The binder covers an acidic surface near the N-terminus of its target, a bacterial protein containing a transcriptional coactivator p15 (PC4) C-terminal domain. This surface takes in a short helical stretch, parts of neighbouring strands and the adjoining loops.

Target sequence: MAETVEELTISYEEDGVVVTDELDKVILSKGAWATVLYKYRSWDKAKNGYGPVAFTIRRYRKQNGEYKQQSKFTISSEDQARKIIGALEGWIGKN

The binder is a nanobody with this starting sequence: QVKLQESGGGLVQPGGSLRLSCASSVPISSFYWMGWYRQAPGKQRELVAGINRPGQRFYADSVKGRFTISRDDAKNTVFLQMNSLTTEDTAVYYCNAKSSTRYGEYSYWGQGTQVTVSS

Structure prediction before any mutation:
């Protein structure tokens, strides 16, 4: 288990295959609560290859010296990501 | 069994350099994290430097600009280049590797190598 935000991952391997392939991560916040944005791809067994790039936000709480995942939200496509970016920029920039 | 073997520690004068190595008995591509930690007498173990599967590198503030972590997948080895050493860097240095599989999260530690920075 991770004692630091730097050690946190969504990477996951099964039977010699990296099923969840973490491509990049951005630490959005540290502390008693940590929020991390991950860029990843998933192994698609039917295609015998990786699916499209996706993104997920994970929130963790430090409990007994270790970070435990509390929640997640997955941005399943570039299109969904662009919609989120546009909405947030519109709200923030209007003020 | 996963085994990690550290080497490269020793006695060095302030301002000197050392290169630590951590050899793995299994392919290091199987780990999502490899890192160097240190523990000085009477202190808690602290993260010094780490490298994750995508190759992102992380450093403690106290070593940034002086230490460099790297890995060589072909040699199943992770390195820590330590430059501009000070007496504050004196500690036992430990290699750690982490994996995440359908059977759980695993954390593997080496036995440690002593680094002593002294006149």
């Amino acid at each position: 288990m991770a004692e630091t935000v730097e050690e946190l991952t969504i990477s996951y391997e099964e039977d010699g295959v990296v099923v969840t392939d973490e491509l990049d991560k951005v630490i959005l916040s540290k502390g008693a609560w940590a929020t991390v944005l991950y860029k990843y791809r998933s192994w698609d067994k039917a295609k015998n290859g990786y699916g499209p790039v996706a993104f997920t936000i994970r929130r963790y709480r430090k409990q007994n010296g270790e970070y435990k995942q509390q929640s997640k939200f997955t941005i399943s496509s570039e299109d969904q990501a662009r919609k989120i970016i546009g909405a947030l920029e519109g709200w923030i920039g209007k003020n | 069994q996963v085994k990690l073997q550290e080497s490269g520690g020793g006695l060095v004068q302030p301002g000197g350099s050392l290169r630590l190595s951590c050899a793995s008995s299994v392919p290091i591509s199987s780990f999502y994290w490899m890192g160097w930690y240190r523990q000085a007498p009477g202190k808690q173990r602290e993260l010094v430097a780490g490298i994750n599967r995508p190759g992102q590198r992380f450093y403690a503030d106290s070593v940034k600009g002086r230490f460099t972590i790297s890995r060589d997948d072909a040699k199943n080895t992770v390195f820590l280049q330590m430059n501009s050493l000070t007496t504050e860097d004196t500690a036992v240095y430990y290699c750690n590797a982490k994996s995440s599989t359908r059977y759980g999260e695993y954390s593997y530690w080496g036995q440690g190598t002593q680094v002593t920075v002294s006149s």

Residues are numbered sequentially along each chain, with no antibody numbering scheme. All structures and binding changes here are computed predictions, not experimental observations. Each variant carries one swap in the binder and is compared with the baseline, the best design so far.

## Variant 1: P54K

Does binding get better or worse with P54K? Much worse, the prediction says. Pro54 in CDR2 rests against the target's Glu22 and Leu23. Lysine keeps those contacts and forms a salt bridge with target Asp21, but comes close to the target's positively charged Arg41, while binder Gln56 stops packing against target Asp24. Repulsion may contribute, as may the loss of proline's rigid ring.

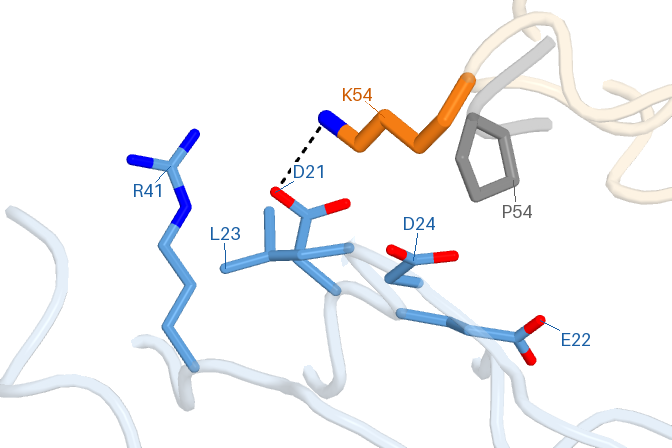
P54K beside target Asp21, Glu22, Leu23, Asp24 and Arg41, with the old side chain in gray, the new one in orange and the target's residues in blue. Here and below, any dashes link polar atoms that lie close in one sampled model; some don't hold up in repeat predictions, and the text doesn't count them.

## Variant 2: S100A

Does S100A reduce affinity? No, predicted affinity stays about level. Ser100 in CDR3 makes a backbone-to-backbone hydrogen bond with target Glu13, which alanine preserves. Alanine also touches target Tyr12, while binder Arg102 loses its salt bridge to target Asp15. The serine hydroxyl appears dispensable.

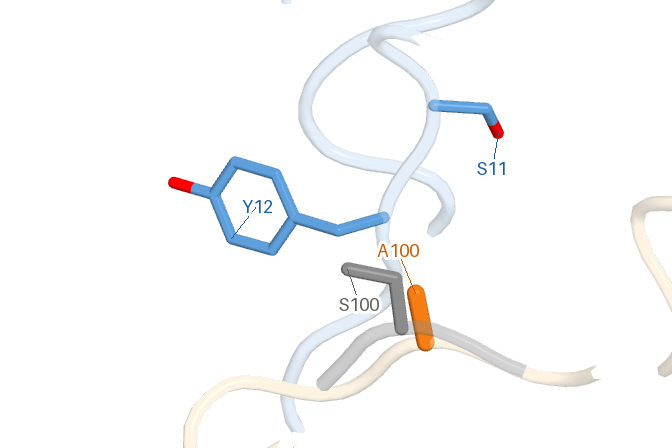
S100A with target Ser11 and Tyr12.

## Variant 3: P54T

What is the likely effect of P54T? A large loss in predicted binding. Threonine retains proline's contact with target Leu23 but not Glu22, and binder Arg53 loses its hydrogen bond to target Ser11. Since an uncharged replacement is also costly, the loop may depend on the shape proline gives it.

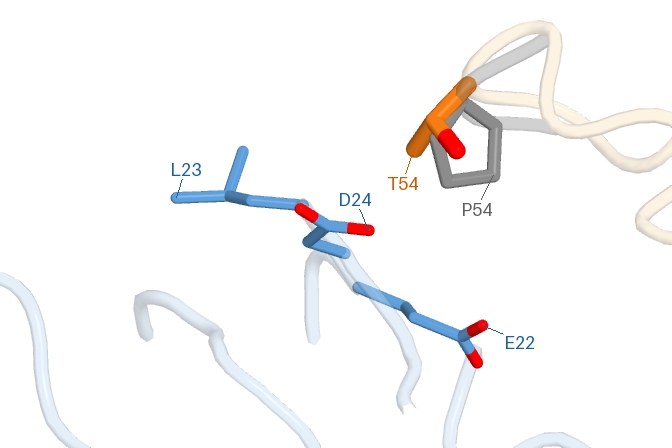
P54T near target Glu22, Leu23 and Asp24.

## Variant 4: Y32S

How does Y32S bind compared with the baseline? About as tightly, in the model. Tyr32 in CDR1 lies against target Thr9, and the much smaller serine still reaches it. Elsewhere, binder Glu105 gains contact with target Met1. The aromatic ring seems unnecessary here.

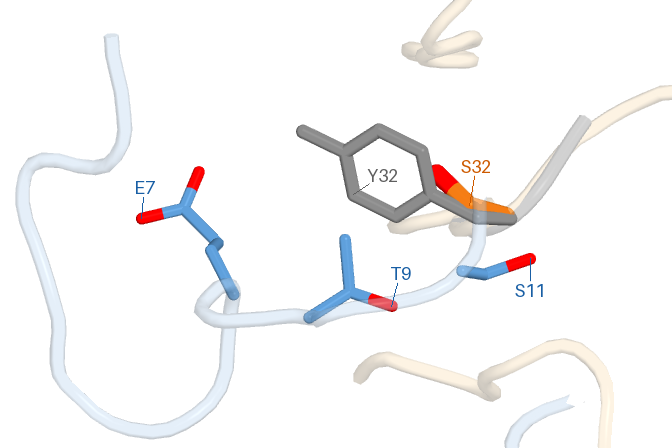
Y32S alongside target Glu7, Thr9 and Ser11.

## Variant 5: S100N

Is binding better or worse with S100N? Better, by the prediction. Asparagine keeps serine's backbone bond to target Glu13 and adds a hydrogen bond to the backbone of target Ser11. Binder Glu105 also meets target Met1. The longer polar side chain probably helps by reaching a partner that serine does not. S100N enters the baseline.

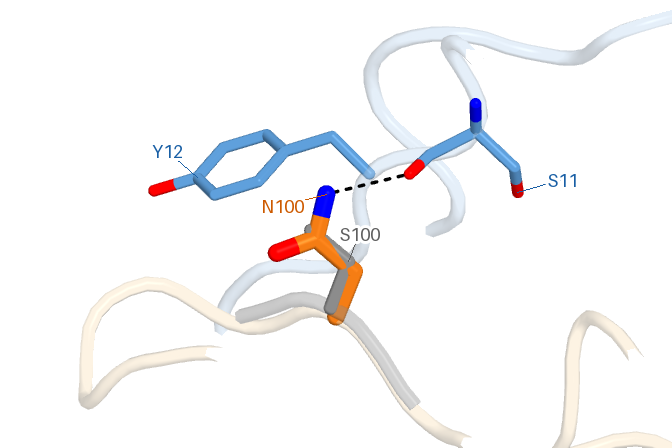
S100N next to target Ser11 and Tyr12.

## Variant 6: N100L

Does N100L reduce affinity? Yes, predicted affinity falls. Leucine preserves the backbone bond to target Glu13 and leans on target Tyr12, but the hydrogen bond to target Ser11 disappears. Leucine and asparagine are similar in size, which suggests that the polar amide is what earns the advantage. Asn100 stays.

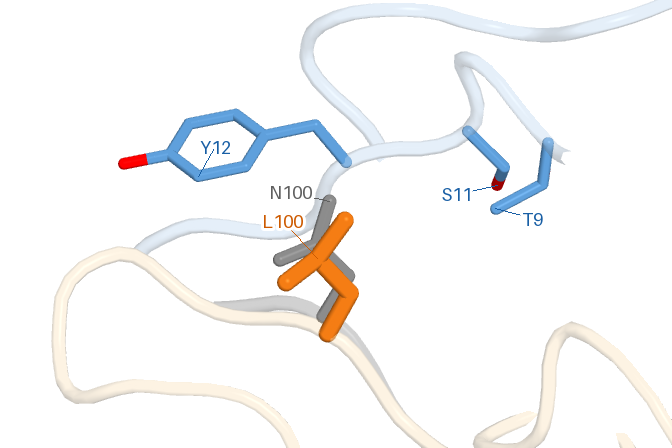
N100L with target Thr9, Ser11 and Tyr12.

## Variant 7: F58Y

What is F58Y likely to do? It lowers predicted binding. Phe58 in CDR2 sits against Glu6 in the target's helix, and so does tyrosine. The only chemical difference is a hydroxyl group, and the contacts do not explain its cost.

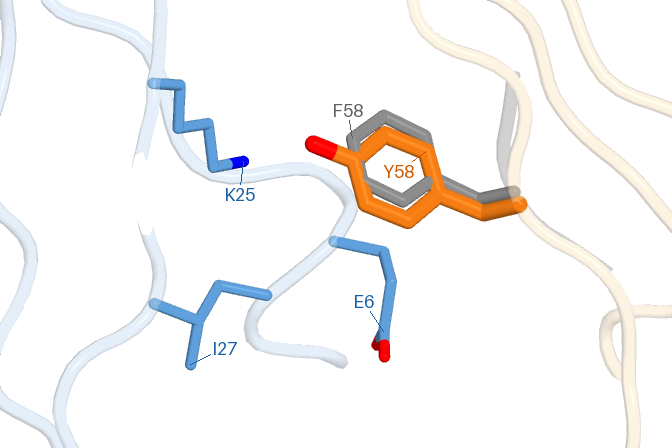
F58Y near target Glu6, Lys25 and Ile27.

## Variant 8: T101Y

How does T101Y compare with the baseline? Its modelled binding is much the same. Thr101 in CDR3 only grazes target Tyr12 and Glu13, whereas tyrosine settles against Glu13. Binder Phe58 and Asn100 gain contact with target Lys25 and Tyr12, respectively. However, binder Pro54 leaves target Glu22, and binder Arg102 loses its backbone hydrogen bond to Tyr12 and its salt bridge to target Asp15. These shifts may cancel out.

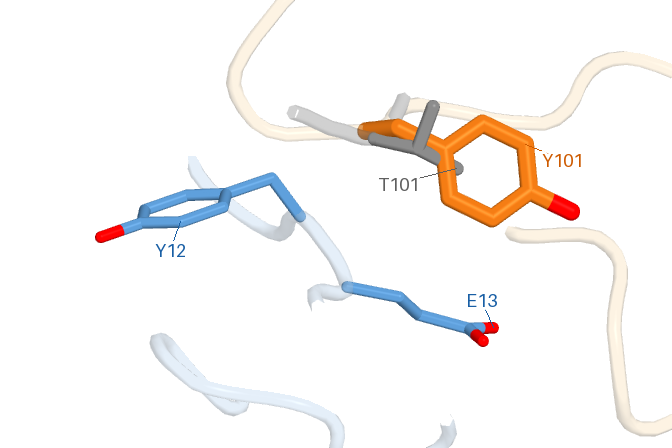
T101Y beside target Tyr12 and Glu13.

## Variant 9: T101I

Is the binder's hold on the target stronger or weaker with T101I? Most likely neither, according to the model. Like threonine, isoleucine hardly reaches target Tyr12 and Glu13, so its more hydrophobic side chain has little to bury itself against. Binder Leu47 gains contact with target Thr4, while binder Arg102 loses its backbone bond to Tyr12.

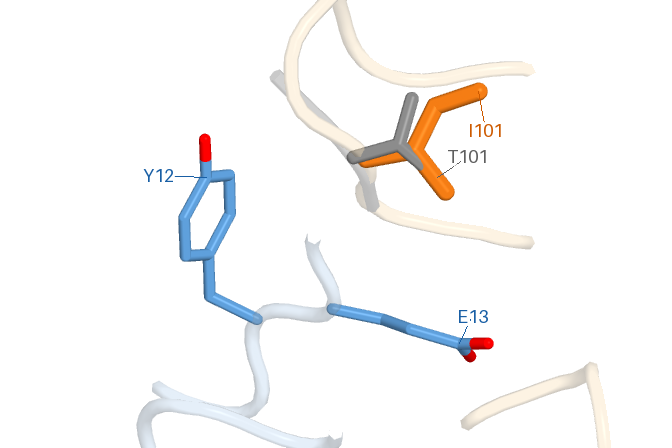
T101I with target Tyr12 and Glu13.

## Variant 10: E105S

Does E105S reduce affinity? No, computed affinity is essentially unchanged. Glu105 in CDR3 touches Met1 at the very start of the target chain, and the shorter serine only brushes it. Neither this contact nor the negative charge appears to matter much.

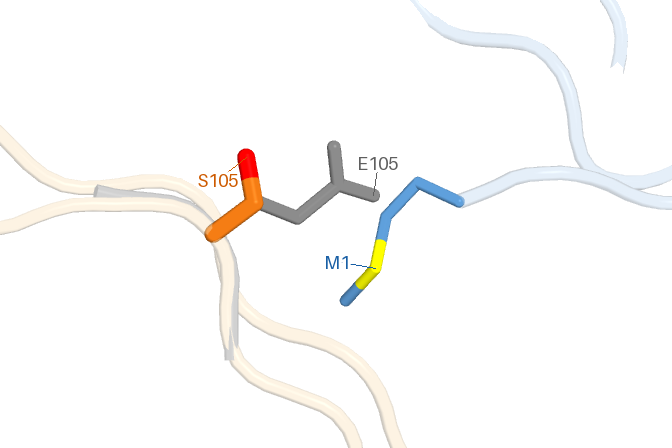
E105S near target Met1.

## Variant 11: Y32I

What is the likely effect of Y32I? A loss in predicted binding. Isoleucine contacts target Thr9 and Ser11, as tyrosine does in this baseline. Binder Leu47 gains packing with target Thr4 and Glu6, and binder Phe58 with target Lys25, but binder Arg53 loses its hydrogen bond to Ser11. A branched, nonpolar side chain may disturb this polar patch.

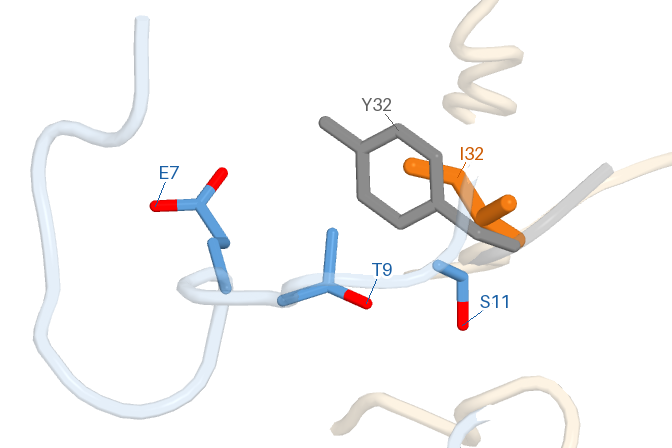
Y32I beside target Glu7, Thr9 and Ser11.

## Variant 12: T101F

How does T101F bind relative to the baseline? About equally well, the model predicts. Phenylalanine turns threonine's glancing contact with target Glu13 into proper packing. Binder Asn100 meets target Tyr12, and binder Glu105 hydrogen-bonds to the backbone of target Met1. As with tyrosine here, binder Pro54 loses target Glu22, and binder Arg102 loses its bonds to Tyr12 and target Asp15. A ring again seems to trade some contacts for others.

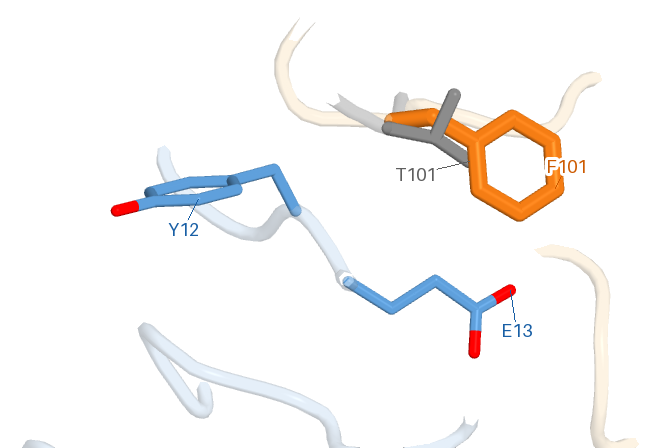
T101F alongside target Tyr12 and Glu13.

## Variant 13: Y32D

Is binding better or worse with Y32D? Neither, as far as the prediction shows. Tyrosine packs against target Thr9 and Ser11, whereas aspartate gives up Thr9 and hydrogen-bonds to Ser11. Binder Arg102 loses its backbone bond to target Tyr12. Together with the serine and isoleucine results, this suggests that position 32 accepts small polar residues more readily than a branched hydrophobic one.

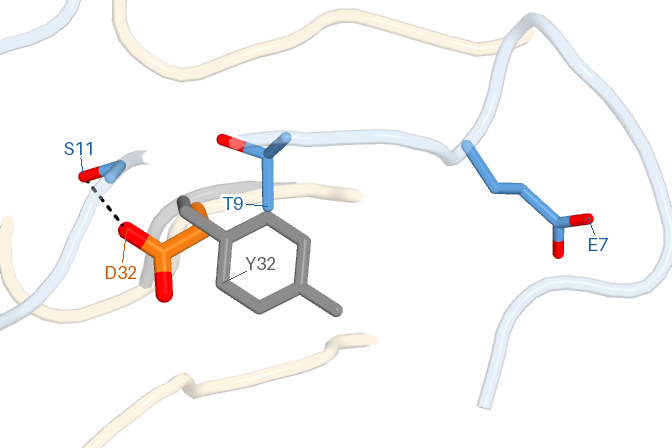
Y32D with target Glu7, Thr9 and Ser11.

## Variant 14: T101N

Does T101N reduce affinity? No, predicted affinity holds roughly steady. Asparagine skims target Tyr12 and Glu13 just as threonine does. Binder Leu47, Phe58 and Asn100 gain contact with target Glu6, Lys25 and Tyr12, respectively, while Asn100 loses its backbone bond to Glu13. Position 101 appears largely indifferent to side-chain chemistry.

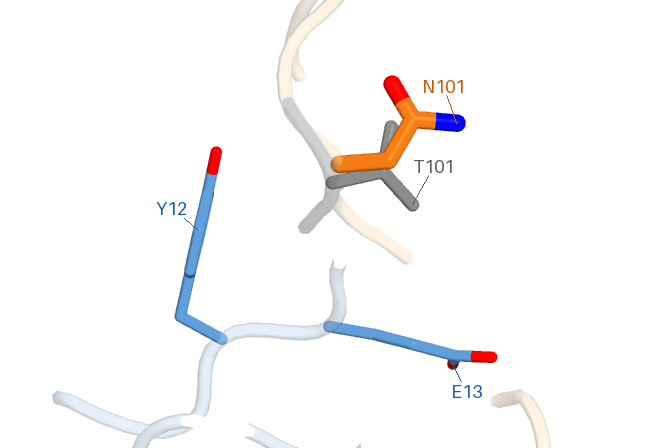
T101N next to target Tyr12 and Glu13.

## Variant 15: W33Y

What is W33Y likely to do? It causes a steep drop in predicted binding. Trp33 in CDR1 spans Glu6 and Glu7 of the target's helix, whereas tyrosine reaches only Glu7. A new contact between binder Phe58 and target Lys25 does not compensate. Tryptophan's broad double ring probably covers the helix in a way that tyrosine's single ring cannot.

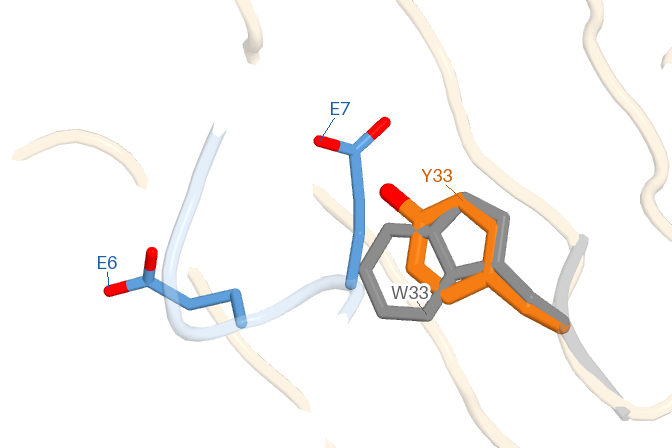
W33Y near target Glu6 and Glu7.

## Variant 16: F58P

How does F58P compare with the baseline? It is predicted to bind more tightly. Proline keeps phenylalanine's contact with target Glu6, and binder Pro54 now also packs against target Asp24. Proline's compact shape and restricted backbone may help CDR2 settle onto the target, which would also fit the poorer result with bulkier tyrosine. F58P joins S100N in the baseline.

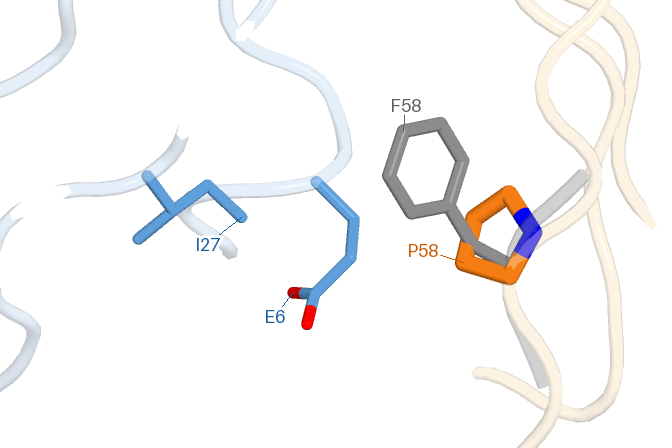
F58P beside target Glu6 and Ile27.

## Variant 17: K98H

Does binding get better or worse with K98H? Worse, in the model. Lys98 in CDR3 packs against target Glu7 and forms a salt bridge with it. Histidine keeps the packing but loses the bridge, probably because it is shorter and mostly uncharged at neutral pH. Lys98 stays.

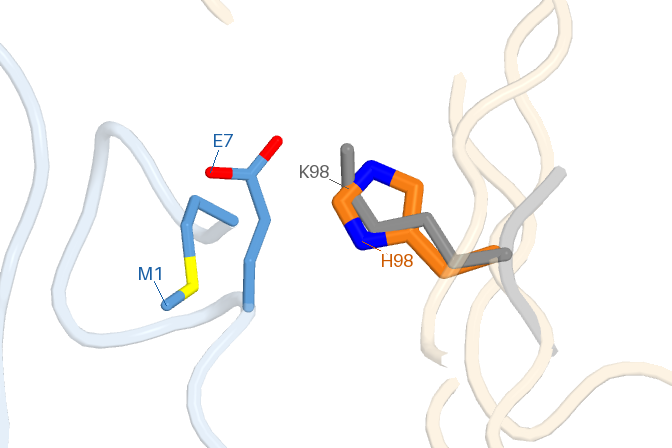
K98H with target Met1 and Glu7.

## Variant 18: P54M

Does P54M reduce affinity? Yes, predicted affinity falls sharply. Methionine touches target Glu22, Leu23 and Asp24, as proline does, and binder Arg53 even gains a salt bridge to target Glu13. These contacts do not account for the loss. With charged, polar and hydrophobic replacements all faring poorly, proline's hold on the loop's shape is the likeliest explanation.

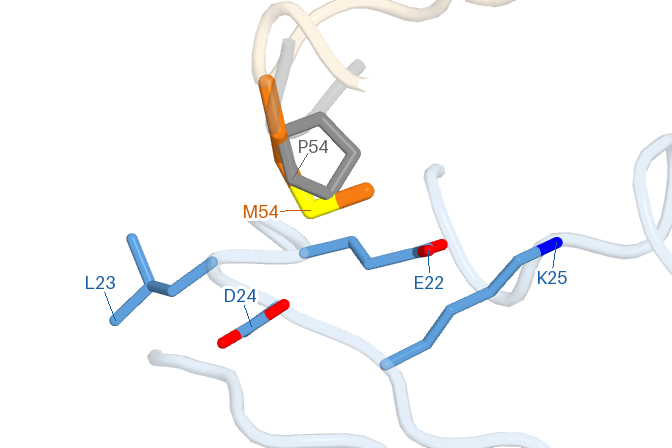
P54M alongside target Glu22, Leu23, Asp24 and Lys25.

## Variant 19: R102K

What is the likely effect of R102K? No real change in predicted binding. Arg102 in CDR3 forms salt bridges with target Glu14 and Asp15 and a backbone hydrogen bond to target Tyr12. Lysine keeps the Asp15 bridge, still packs against Glu14 without bridging to it, and bonds backbone-to-backbone with target Glu13 in place of Tyr12. Either positive side chain seems to suit this acidic patch.

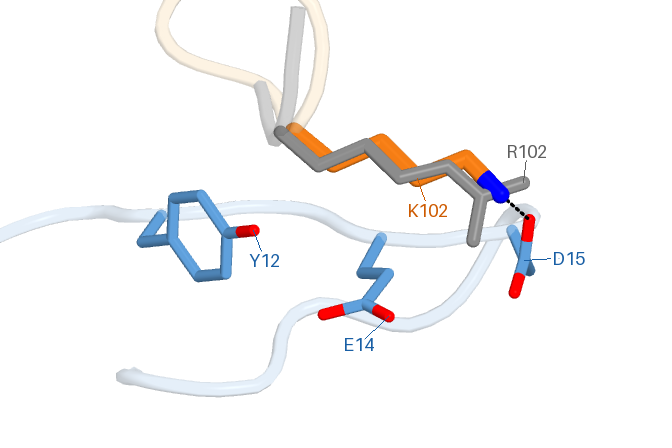
R102K near target Tyr12, Glu14 and Asp15.

## What this target wants from a binder

The best design overall carries F58P/S100N. It is predicted to bind better than the starting nanobody, and its interface is modelled with confidence.

Final sequence: QVKLQESGGGLVQPGGSLRLSCASSVPISSFYWMGWYRQAPGKQRELVAGINRPGQRPYADSVKGRFTISRDDAKNTVFLQMNSLTTEDTAVYYCNAKSNTRYGEYSYWGQGTQVTVSS

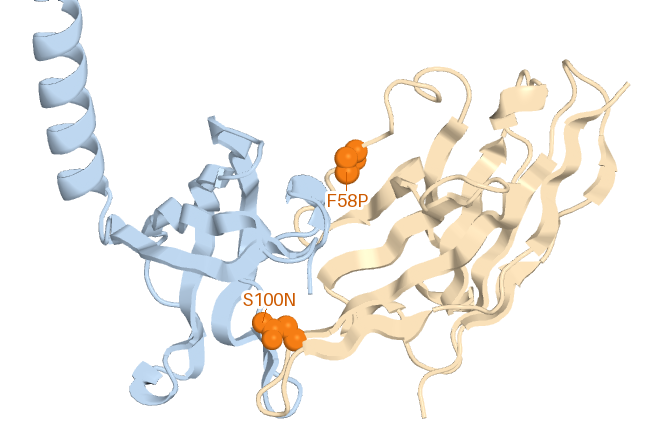
The whole final complex, with the target in pale blue, the binder in pale orange and the side chains that differ from the start as orange spheres.

At the target's helix, the predictions favor a broad tryptophan at binder position 33 across Glu6 and Glu7, a lysine at 98 to pair with Glu7, and a compact proline at 58 against Glu6. Along the target's Glu22 to Asp24, they strongly favor proline at binder position 54. Binder Tyr37, Arg53 and Gln56 add hydrogen bonds to target Glu7, Ser11 and Asp24, respectively, although no variant tests them.

Along the target's Ser11 to Asp15, the predictions favor asparagine at binder position 100, whose amide can reach the target backbone. Arginine and lysine serve about equally at 102. There is more freedom at binder position 101, at 105, which accepts serine, and at 32, where tyrosine, serine and aspartate fare alike.

Above all, the predictions argue against replacing the binder's Pro54 or shrinking its Trp33. They also disfavor histidine at 98, tyrosine at 58, and branched hydrophobic side chains at 32 and 100, both of which face the target's polar Ser11.